# Reshaping an antibody interface against a copper chaperone

The target is a copper chaperone from Burkholderiales: MNTEHTFQVPDLSCGHCVASVTKALAPLGAQVQADPTTKQVRVSAPESVGRDRLVQALQAAGYPPAEG

The starting antibody Fv, numbered sequentially along each chain, is: VH: QVQLPESGPRLVKPSETLSLTCSVSGESVNNDGVAWTWIRQHPGKGLEWIGNIFYLGNTFYSPSLKTRLTISIDTSKNQFYLRLNSATAADTAVYYCARILYNYGGGKQSTYYMDVWGQGTTVTVSS VL: DIVMTQSPLSLPVTPGEPASISCRSSQSLLNPLGLDLLDWYLQKPGQSPQLLIYLASNRASGVPDRFSGSGSGTYFTLKISRVEAEDVGVYYCMQDMVPPDTFGQGTKVEIK

Structure prediction before any mutation:
Amino acid sequence: MNTEHTFQVPDLSCGHCVASVTKALAPLGAQVQADPTTKQVRVSAPESVGRDRLVQALQAAGYPPAEG
Amino acid sequence: QVQLPESGPRLVKPSETLSLTCSVSGESVNNDGVAWTWIRQHPGKGLEWIGNIFYLGNTFYSPSLKTRLTISIDTSKNQFYLRLNSATAADTAVYYCARILYNYGGGKQSTYYMDVWGQGTTVTVSS
Amino acid sequence: DIVMTQSPLSLPVTPGEPASISCRSSQSLLNPLGLDLLDWYLQKPGQSPQLLIYLASNRASGVPDRFSGSGSGTYFTLKISRVEAEDVGVYYCMQDMVPPDTFGQGTKVEIK
């Protein structure tokens, strides 16, 4: 069962950044929809993966969410 | 200590499915913090990444192969697999399985590299 | 795809002398944290590849200190301070910044 999360990611500036974010979240079983224009990253991940884990992965890749 | 022998048929006919097994010893395939990957090397050429499978069973495939590619895991046998449909002569290569170490936690730097490799298995696609 | 271009493709060396291999990427491999997502692998004759250097400059476990990596962004160098006979093989750089992961075409190092 997947849970939906939405993040604002200010450093999301280009198409290659979207690919990098997608790769960073892949180990968590995440499906990612990211828009570099709005800086919005929408993540569908297994419910066993908490929001904090997704935030940690985004931070470790250099794409920290604005609100944490 | 961790070992990753590859196995499967050496000869595959065109249009048939290329199927390989990587048997993992020394740790569980279902280990958080590692992923499993397939890489191939065409005759006289360099290395090409094929795809990954992660501990939750999700996969990440090379775009050029993804329409024909399935990577799967069997935790009860401690194995992971490569299936490449509709094989052609261009799929002739040495196939390696490898372990990827990664982390993505808590302000630590990301790491993502292949630290343990199998010995490789040669697959020829020919009529 | 990020194209990785190695130079030279063939490198004959004399034992005891230094060797240097360069790797150029078609796009920056520097991530927002200031890390270069560039690794080096060695494939000795008849063997599978083995990791030498990760994140541009970090030696993998068991790799002798005569191996060093440097560079940033789009240009990277692997150096062997004093080549030994066991160092022969094909050296590959690899990027993991943007999928698909891509390798350089390889540099064959051999004793002349």
């Amino acid at each position: 069962m997947n849970t939906e999360h939405t993040f604002q990611v200010p450093d999301l500036s280009c198409g290659h950044c979207v690919a990098s974010v997608t790769k960073a979240l892949a180990p968590l079983g995440a499906q990612v929809q990211a828009d570099p224009t709005t800086k919005q990253v929408r993540v569908s991940a297994p419910e066993s993966v908490g929001r904090d884990r997704l935030v940690q992965a985004l931070q470790a890749a250099g794409y920290p969410p604005a609100e944490g | 200590q961790v070992q990753l022998p590859e196995s499967g048929p050496r000869l595959v006919k065109p249009s048939e499915t290329l199927s390989l097994t990587c048997s993992v010893s020394g740790e569980s395939v279902n280990n958080d913090g590692v992923a499993w990957t397939w890489i191939r090397q065409h005759p006289g050429k360099g290395l090409e990444w094929i795809g990954n499978i992660f501990y939750l069973g999700n996969t990440f495939y090379s775009p050029s192969l993804k329409t024909r590619l399935t990577i799967s895991i069997d935790t009860s046998k401690n194995q992971f697999y490569l299936r490449l449909n509709s094989a052609t002569a261009a799929d002739t290569a040495v196939y390696y399985c490898a372990r990827i170490l990664y982390n993505y936690g808590g302000g630590k730097q990301s790491t993502y590299y292949m630290d343990v490799w199998g010995q490789g298995t040669t697959v020829t696609v020919s009529s | 795809d990020i194209v990785m271009t190695q130079s030279p493709l063939s490198l004959p060396v004399t034992p005891g002398e230094p060797a240097s291999i360069s790797c150029r990427s078609s796009q920056s491999l520097l991530n927002p944290l200031g890390l270069d997502l560039l690794d080096w692998y060695l494939q000795k004759p008849g063997q599978s590849p083995q990791l030498l250097i990760y994140l541009a400059s970090n030696r993998a476990s068991g790799v002798p200190d005569r191996f060093s990596g440097s560079g940033s962004g789009t240009y990277f160098t692997l150096k062997i301070s004093r080549v030994e006979a066991e160092d022969v093989g094909v050296y590959y750089c690899m990027q993991d910044m943007v999928p698909p992961d891509t390798f350089g075409q390889g540099t064959k190092v051999e004793i002349k």

Every structure and effect described here comes from a computed prediction of the interface, with nothing measured.

## Around the target's Lys23 and Ala60

The first design combines heavy S110H with light P99H. Heavy Ser110 only grazes the target's Ala60 and Ala61, while light Pro99 rests against its Ala19 and Lys23. The result is about as good a predicted binder as the start. Light His99 keeps the lysine contact but loses the alanine, and heavy His110 stays at the fringe. Nearby contacts are both gained and lost, and may cancel out. The start remains the working design.

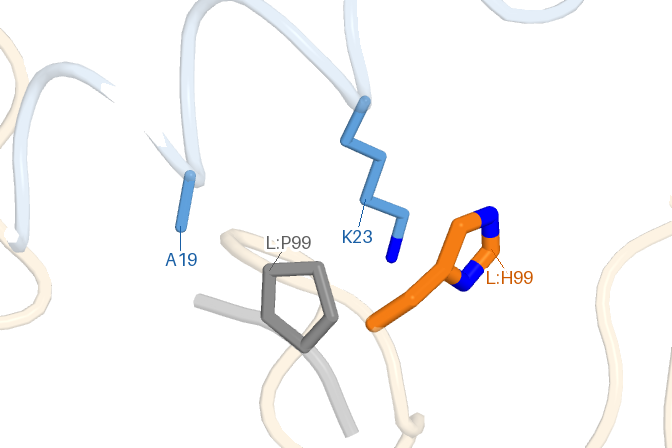
Light P99H beside target Ala19 and Lys23, with the old side chain gray, the new one orange and target residues blue. These views use one predicted model apiece and draw its polar contacts as dashes; the description keeps to bonds found in a majority of the models.

Next come heavy F60L and S110I. Heavy Phe60 lies against target Lys23, and heavy Ser110 skims the target's alanine pair. Predicted binding is again little changed, and neither replacement is kept. Heavy Ile110 nestles against target Ala24, Ala60 and Ala61, but the smaller heavy Leu60 hardly reaches the lysine. Better nonpolar packing at one site may offset a loss at the other.

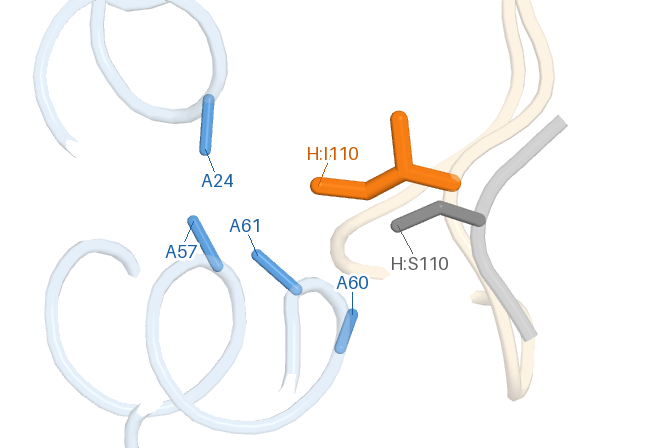
Heavy S110I with target Ala24, Ala57, Ala60 and Ala61.

## The heavy chain near target Pro27, and the light chain's first loop

Heavy G33N and Y55Q change the margin of the interface. Heavy Gly33 has no stable target contact, and heavy Tyr55 just brushes target Pro27. This is a better predicted binder, and it becomes the working design. Neither new residue holds a steady contact, but their neighbors shift: heavy Leu56 reaches target Gly29, and heavy Asn58 moves its hydrogen bond from the backbone of target Ala26 to that of Ala30. The benefit may come indirectly from how the loops settle, and cannot be assigned to either replacement alone.

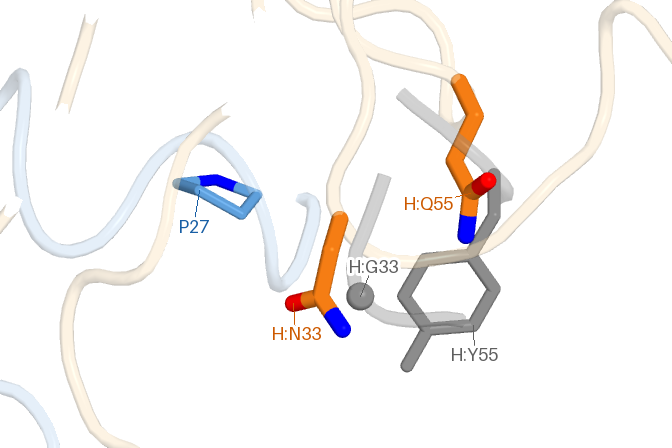
Heavy Y55Q and G33N with target Pro27.

Heavy D32E is then paired with light L33N. Heavy Asp32 makes no lasting contact, whereas light Leu33 covers target Ala60, Ala61 and Gly62. The design is expected to bind about equally well and is set aside. Heavy Glu32 finds no partner here, while light Asn33 hydrogen-bonds to the backbone of target Ala60, perhaps compensating for the leucine's lost packing.

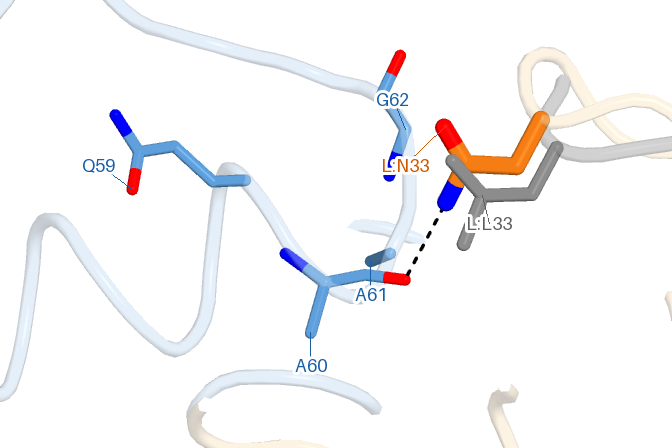
Light L33N with target Gln59, Ala60, Ala61 and Gly62.

## The heavy chain's second loop and the partners of target Lys23

Heavy N58G, F60M and Y112K arrive together with light P32S. Heavy Asn58 bonds to the backbone of target Ala30 and touches Ala26 and Gly29. Heavy Phe60 spans target Thr22, Lys23 and Ala26, heavy Tyr112 leans on that same lysine, and light Pro32 meets target Gly62 and Tyr63. The combination is a far poorer predicted binder and is dropped. It cannot be placed reliably on the target, so its contacts are unknown. Plausible causes include the missing asparagine amide and a new positive charge beside target Lys23.

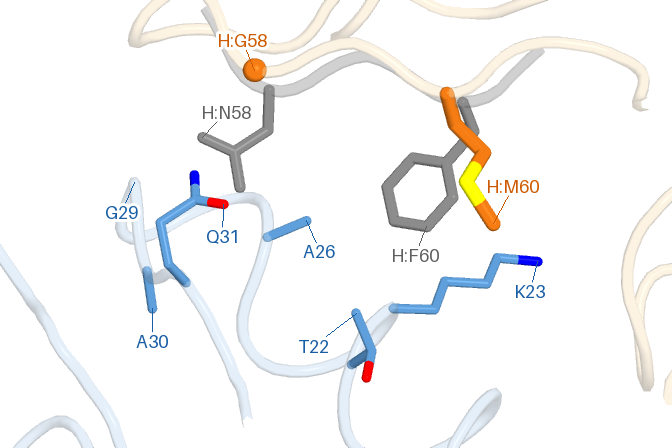
Heavy F60M and N58G, overlaid on the working design's pose, with target Thr22, Lys23, Ala26 and Gly29 through Gln31.

Another design carries heavy N58S and Y104K with light Q27S and L33Y. Besides heavy Asn58's bond to the target backbone, this involves heavy Tyr104's packing on target Ala24 and Pro27, light Gln27's hydrogen bond to target His16, and light Leu33's cover over target Ala60 through Gly62. It is expected to be a much weaker binder and is discarded. No dependable arrangement emerges. Serine may be too short to stand in for either amide, though any of the four replacements could contribute.

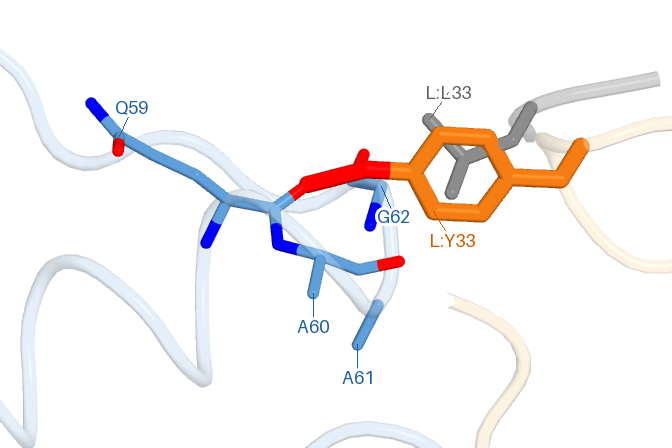
Light L33Y with target Gln59 through Gly62.

Heavy N58H and light D101S alter two polar links: heavy Asn58's hydrogen bond to target Ala30 and light Asp101's salt bridge to target Lys23. A far poorer predicted binder results, so the working design stands. The new geometry is uncertain, but serine cannot balance the lysine's charge, and a histidine ring may fit badly where the amide sits.

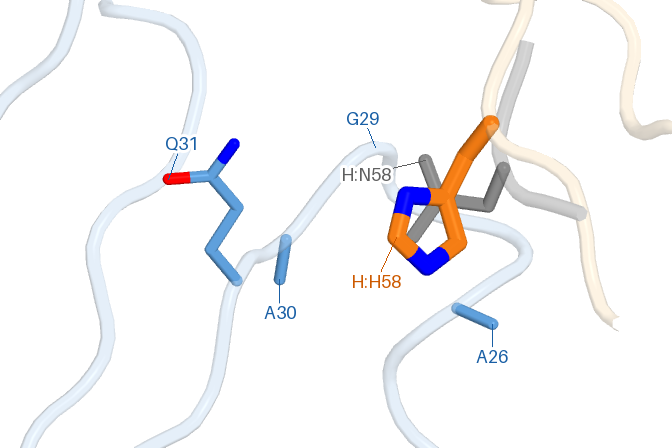
Heavy N58H with target Ala26, Gly29, Ala30 and Gln31.

With heavy F54L and Y112H, two aromatic side chains get smaller. Heavy Phe54 lies over target Ala26 and Pro27, and heavy Tyr112 flanks target Lys23. This design is expected to be a much weaker binder and is not kept. Its position on the target is unresolved. Aromatic rings often stack well against proline, so losing heavy Phe54's flat face is one possible cause.

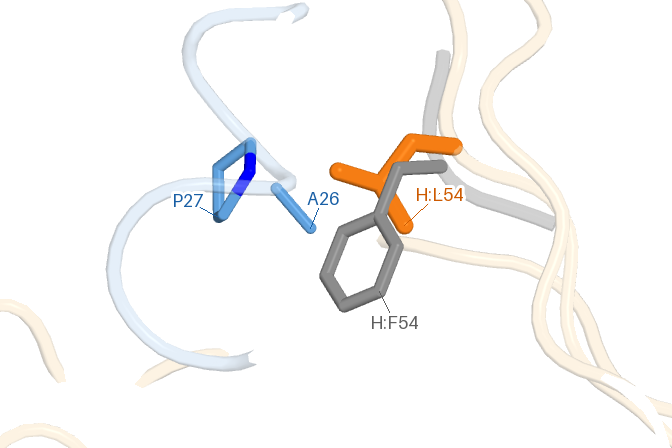
Heavy F54L, superimposed on the working design's pose, with target Ala26 and Pro27.

## The light chain around target Gly62

Light P32M and D96E follow. Light Pro32 sits against target Gly62 and Tyr63, and light Asp96 hydrogen-bonds to target Lys23 through its own backbone. The design is neither a better nor a poorer predicted binder, and nothing is carried forward. Light Met32 touches target Asp11 and Gly62, trading one neighbor for another. Light Glu96 keeps the hydrogen bond, probably because a backbone interaction asks little of the side chain.

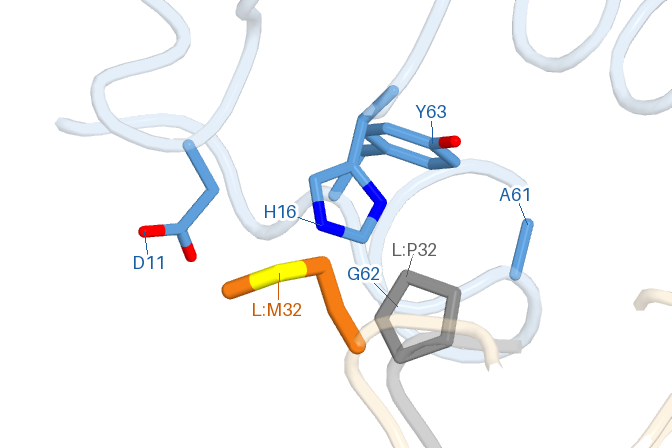
Light P32M with target Asp11, His16, Ala61, Gly62 and Tyr63.

The next pairing is light L33M and heavy N58F. Light Leu33 covers target Ala60 through Gly62, while heavy Asn58 fits against target Ala26, Gly29 and Ala30. This makes a far poorer predicted binder, which is left behind. There is no trustworthy complex to inspect. Methionine is a fairly mild substitute for leucine, so suspicion falls on the bulky phenylalanine, whose ring cannot supply asparagine's hydrogen bond.

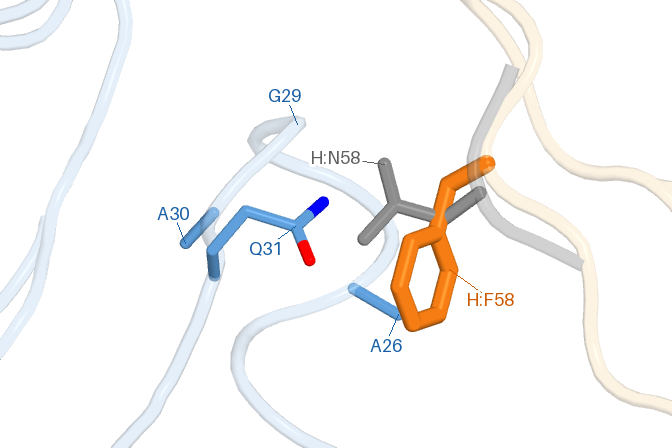
Heavy N58F, overlaid on the working design's pose, with target Ala26, Gly29, Ala30 and Gln31.

Light P32K and L33Q replace adjacent residues that together cover target Ala60 through Tyr63. The design is expected to be a weaker binder and is not adopted. Its contacts cannot be read with confidence. Each position has tolerated a different replacement, but two flexible polar side chains at once may leave too little nonpolar surface for this patch.

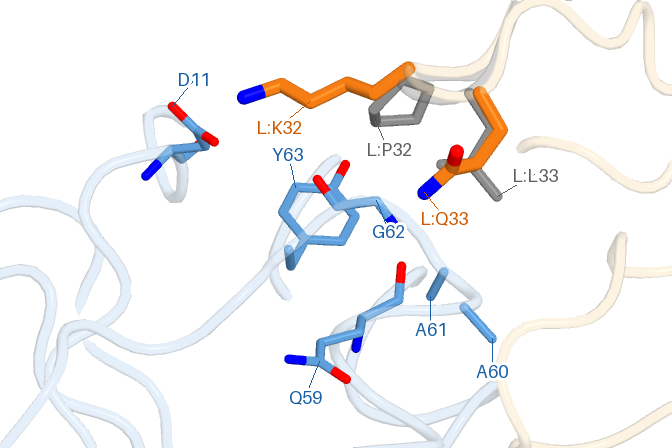
Light L33Q and P32K, placed on the working design's pose, with target Asp11 and Gln59 through Tyr63.

## The third loops and the surrounding rim

Heavy D32E and S110M are combined with light D96N and M97L. In the working design, heavy Asp32 has no steady partner and heavy Ser110 hydrogen-bonds to the backbone of target Ala60. Light Asp96's backbone bonds to target Lys23, and light Met97 grazes target His16 and Ser20. The outcome is a better predicted binder, and all four replacements enter the working design.

Heavy Glu32 now forms a salt bridge with target Arg53. Light Asn96 preserves the backbone bond, while heavy Met110 and light Leu97 make only glancing contacts. Glutamate's extra reach is a tempting explanation, but the same replacement gives neither a bridge nor a gain alongside light L33N, so any benefit seems to depend on context.

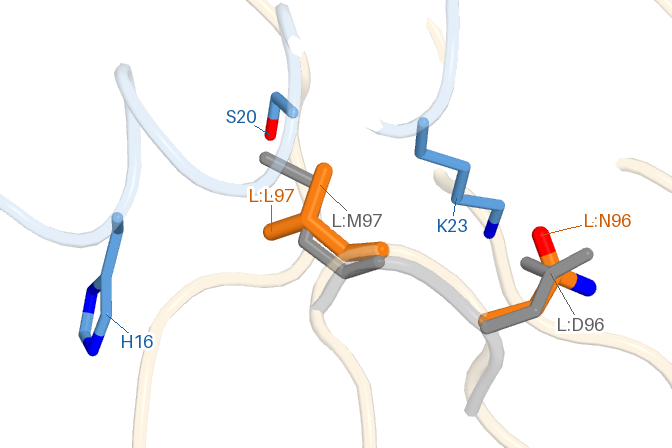
Light M97L and D96N with target His16, Ser20 and Lys23.

Heavy F54E and Y112Q exchange the ring over target Ala26 and Pro27 and the ring beside target Lys23. The expected result is a much weaker binder, and both replacements are discarded. No reliable placement is found. Burying a charged glutamate against alanine and proline is likely to be costly, although the glutamine may share responsibility.

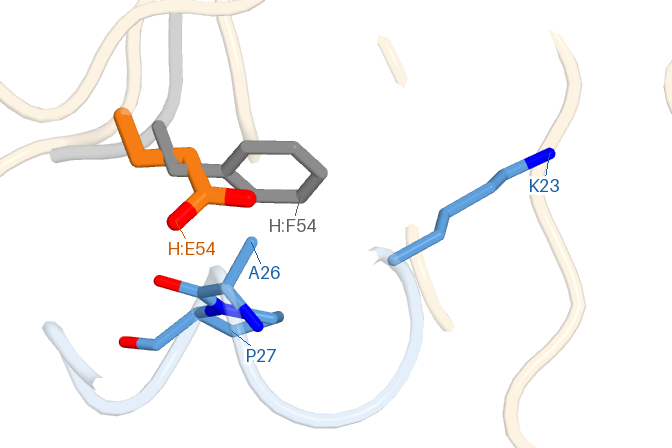
Heavy F54E, superimposed on the working design's pose, with target Lys23, Ala26 and Pro27.

Heavy V34R comes with heavy Y112D. Heavy Val34 has no stable target contact, and heavy Tyr112 rests against target Lys23. This design is expected to be a stronger binder and takes over as the working design. Heavy Asp112 forms a salt bridge with the lysine, and heavy Tyr102 now both lies against it and hydrogen-bonds to its backbone. Heavy Tyr104 shifts from target Pro27 to Ala61.

Charge pairing is the likely reason, consistent with the poor showing of designs with lysine, histidine or glutamine at heavy position 112. Heavy Arg34 makes no steady contact, but an indirect contribution remains possible.

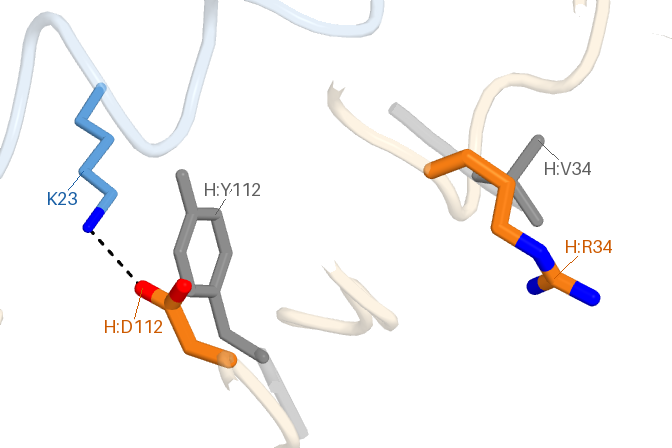
Heavy Y112D and V34R with target Lys23.

## Around the target's Pro27, Leu28 and Ala61

Heavy L56G and light L33N change two leucines. The heavy one touches target Leu28 and Gly29, and the light one target Ala61 and Gly62. Together they give a poorer predicted binder, so both leucines stay. Light Asn33 bonds to the backbone of target Gln59 and Ala60, but heavy Gly56 loses contact and heavy Asn58 no longer packs on target Ala26 and Gly29. New hydrogen bonds elsewhere apparently do not compensate. Since light L33N is tolerated in an earlier design, the loss of heavy Leu56 is the likelier cause.

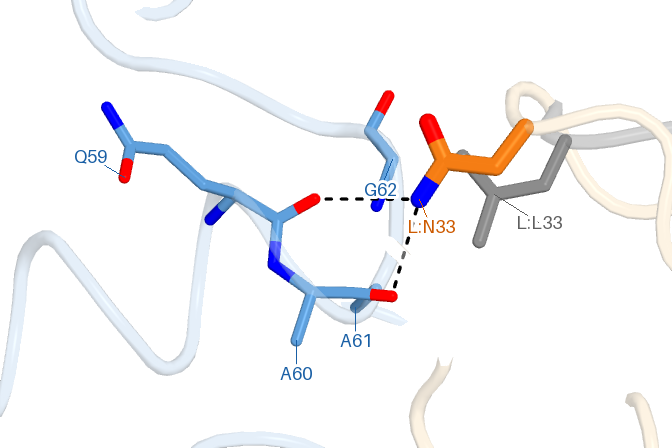
Light L33N beside target Gln59 through Gly62.

Heavy F54L, Q55H, Y104D and D112Q are tried together. Heavy Phe54 covers target Ala26 and Pro27, and heavy Gln55 by now bonds to that proline's backbone. Heavy Tyr104 touches target Ala61, and heavy Asp112 pairs with target Lys23. The design is a far poorer predicted binder and is dropped. Its structure is too uncertain to interpret, but giving up a salt bridge and two aromatic contacts could account for the loss.

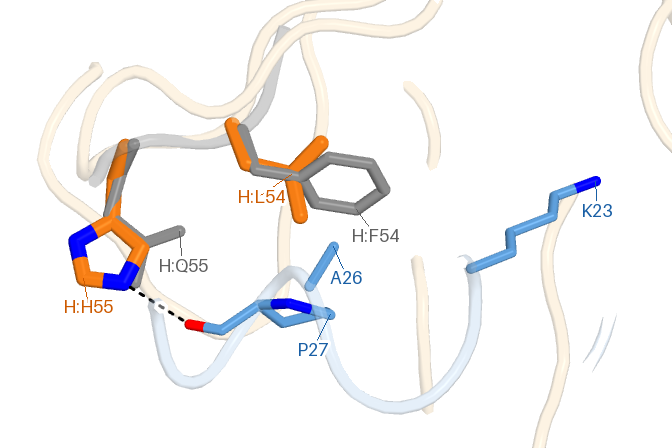
Heavy F54L and Q55H with target Lys23, Ala26 and Pro27.

## The whole interface

The best design overall carries heavy D32E, G33N, V34R, Y55Q, S110M and Y112D, with light D96N and M97L. It is a far better predicted binder than the start, though confidence in its modelled interface is moderate.

Its sequence is: VH: QVQLPESGPRLVKPSETLSLTCSVSGESVNNENRAWTWIRQHPGKGLEWIGNIFQLGNTFYSPSLKTRLTISIDTSKNQFYLRLNSATAADTAVYYCARILYNYGGGKQMTDYMDVWGQGTTVTVSS VL: DIVMTQSPLSLPVTPGEPASISCRSSQSLLNPLGLDLLDWYLQKPGQSPQLLIYLASNRASGVPDRFSGSGSGTYFTLKISRVEAEDVGVYYCMQNLVPPDTFGQGTKVEIK

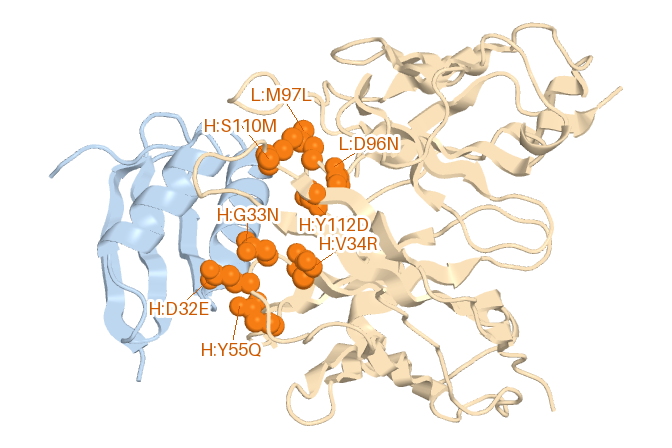
The final complex, with the target pale blue, the binder pale orange and side chains that differ from the start shown as orange spheres.

The predictions favor a binder that surrounds target Lys23 with negative charge and aromatic packing, here from heavy Asp112, Phe60 and Tyr102. Along target Ala26 through Ala30, they favor an aromatic ring at heavy position 54, a nonpolar side chain such as leucine at 56, and amides at 55 and 58 that bond to the target's backbone. Glutamate at heavy position 32 can add a salt bridge to target Arg53. Light positions 32 and 33 are more forgiving, but appear to need some nonpolar character near target Gly62.

Because replacements always come in groups, these preferences are inferences. The clearest warnings concern heavy Phe54 and Asn58: every design that replaces either is a far poorer predicted binder. The predictions also argue against putting positive charge beside target Lys23, removing its salt-bridge partners, trimming heavy Leu56 to glycine, or making light positions 32 and 33 both polar.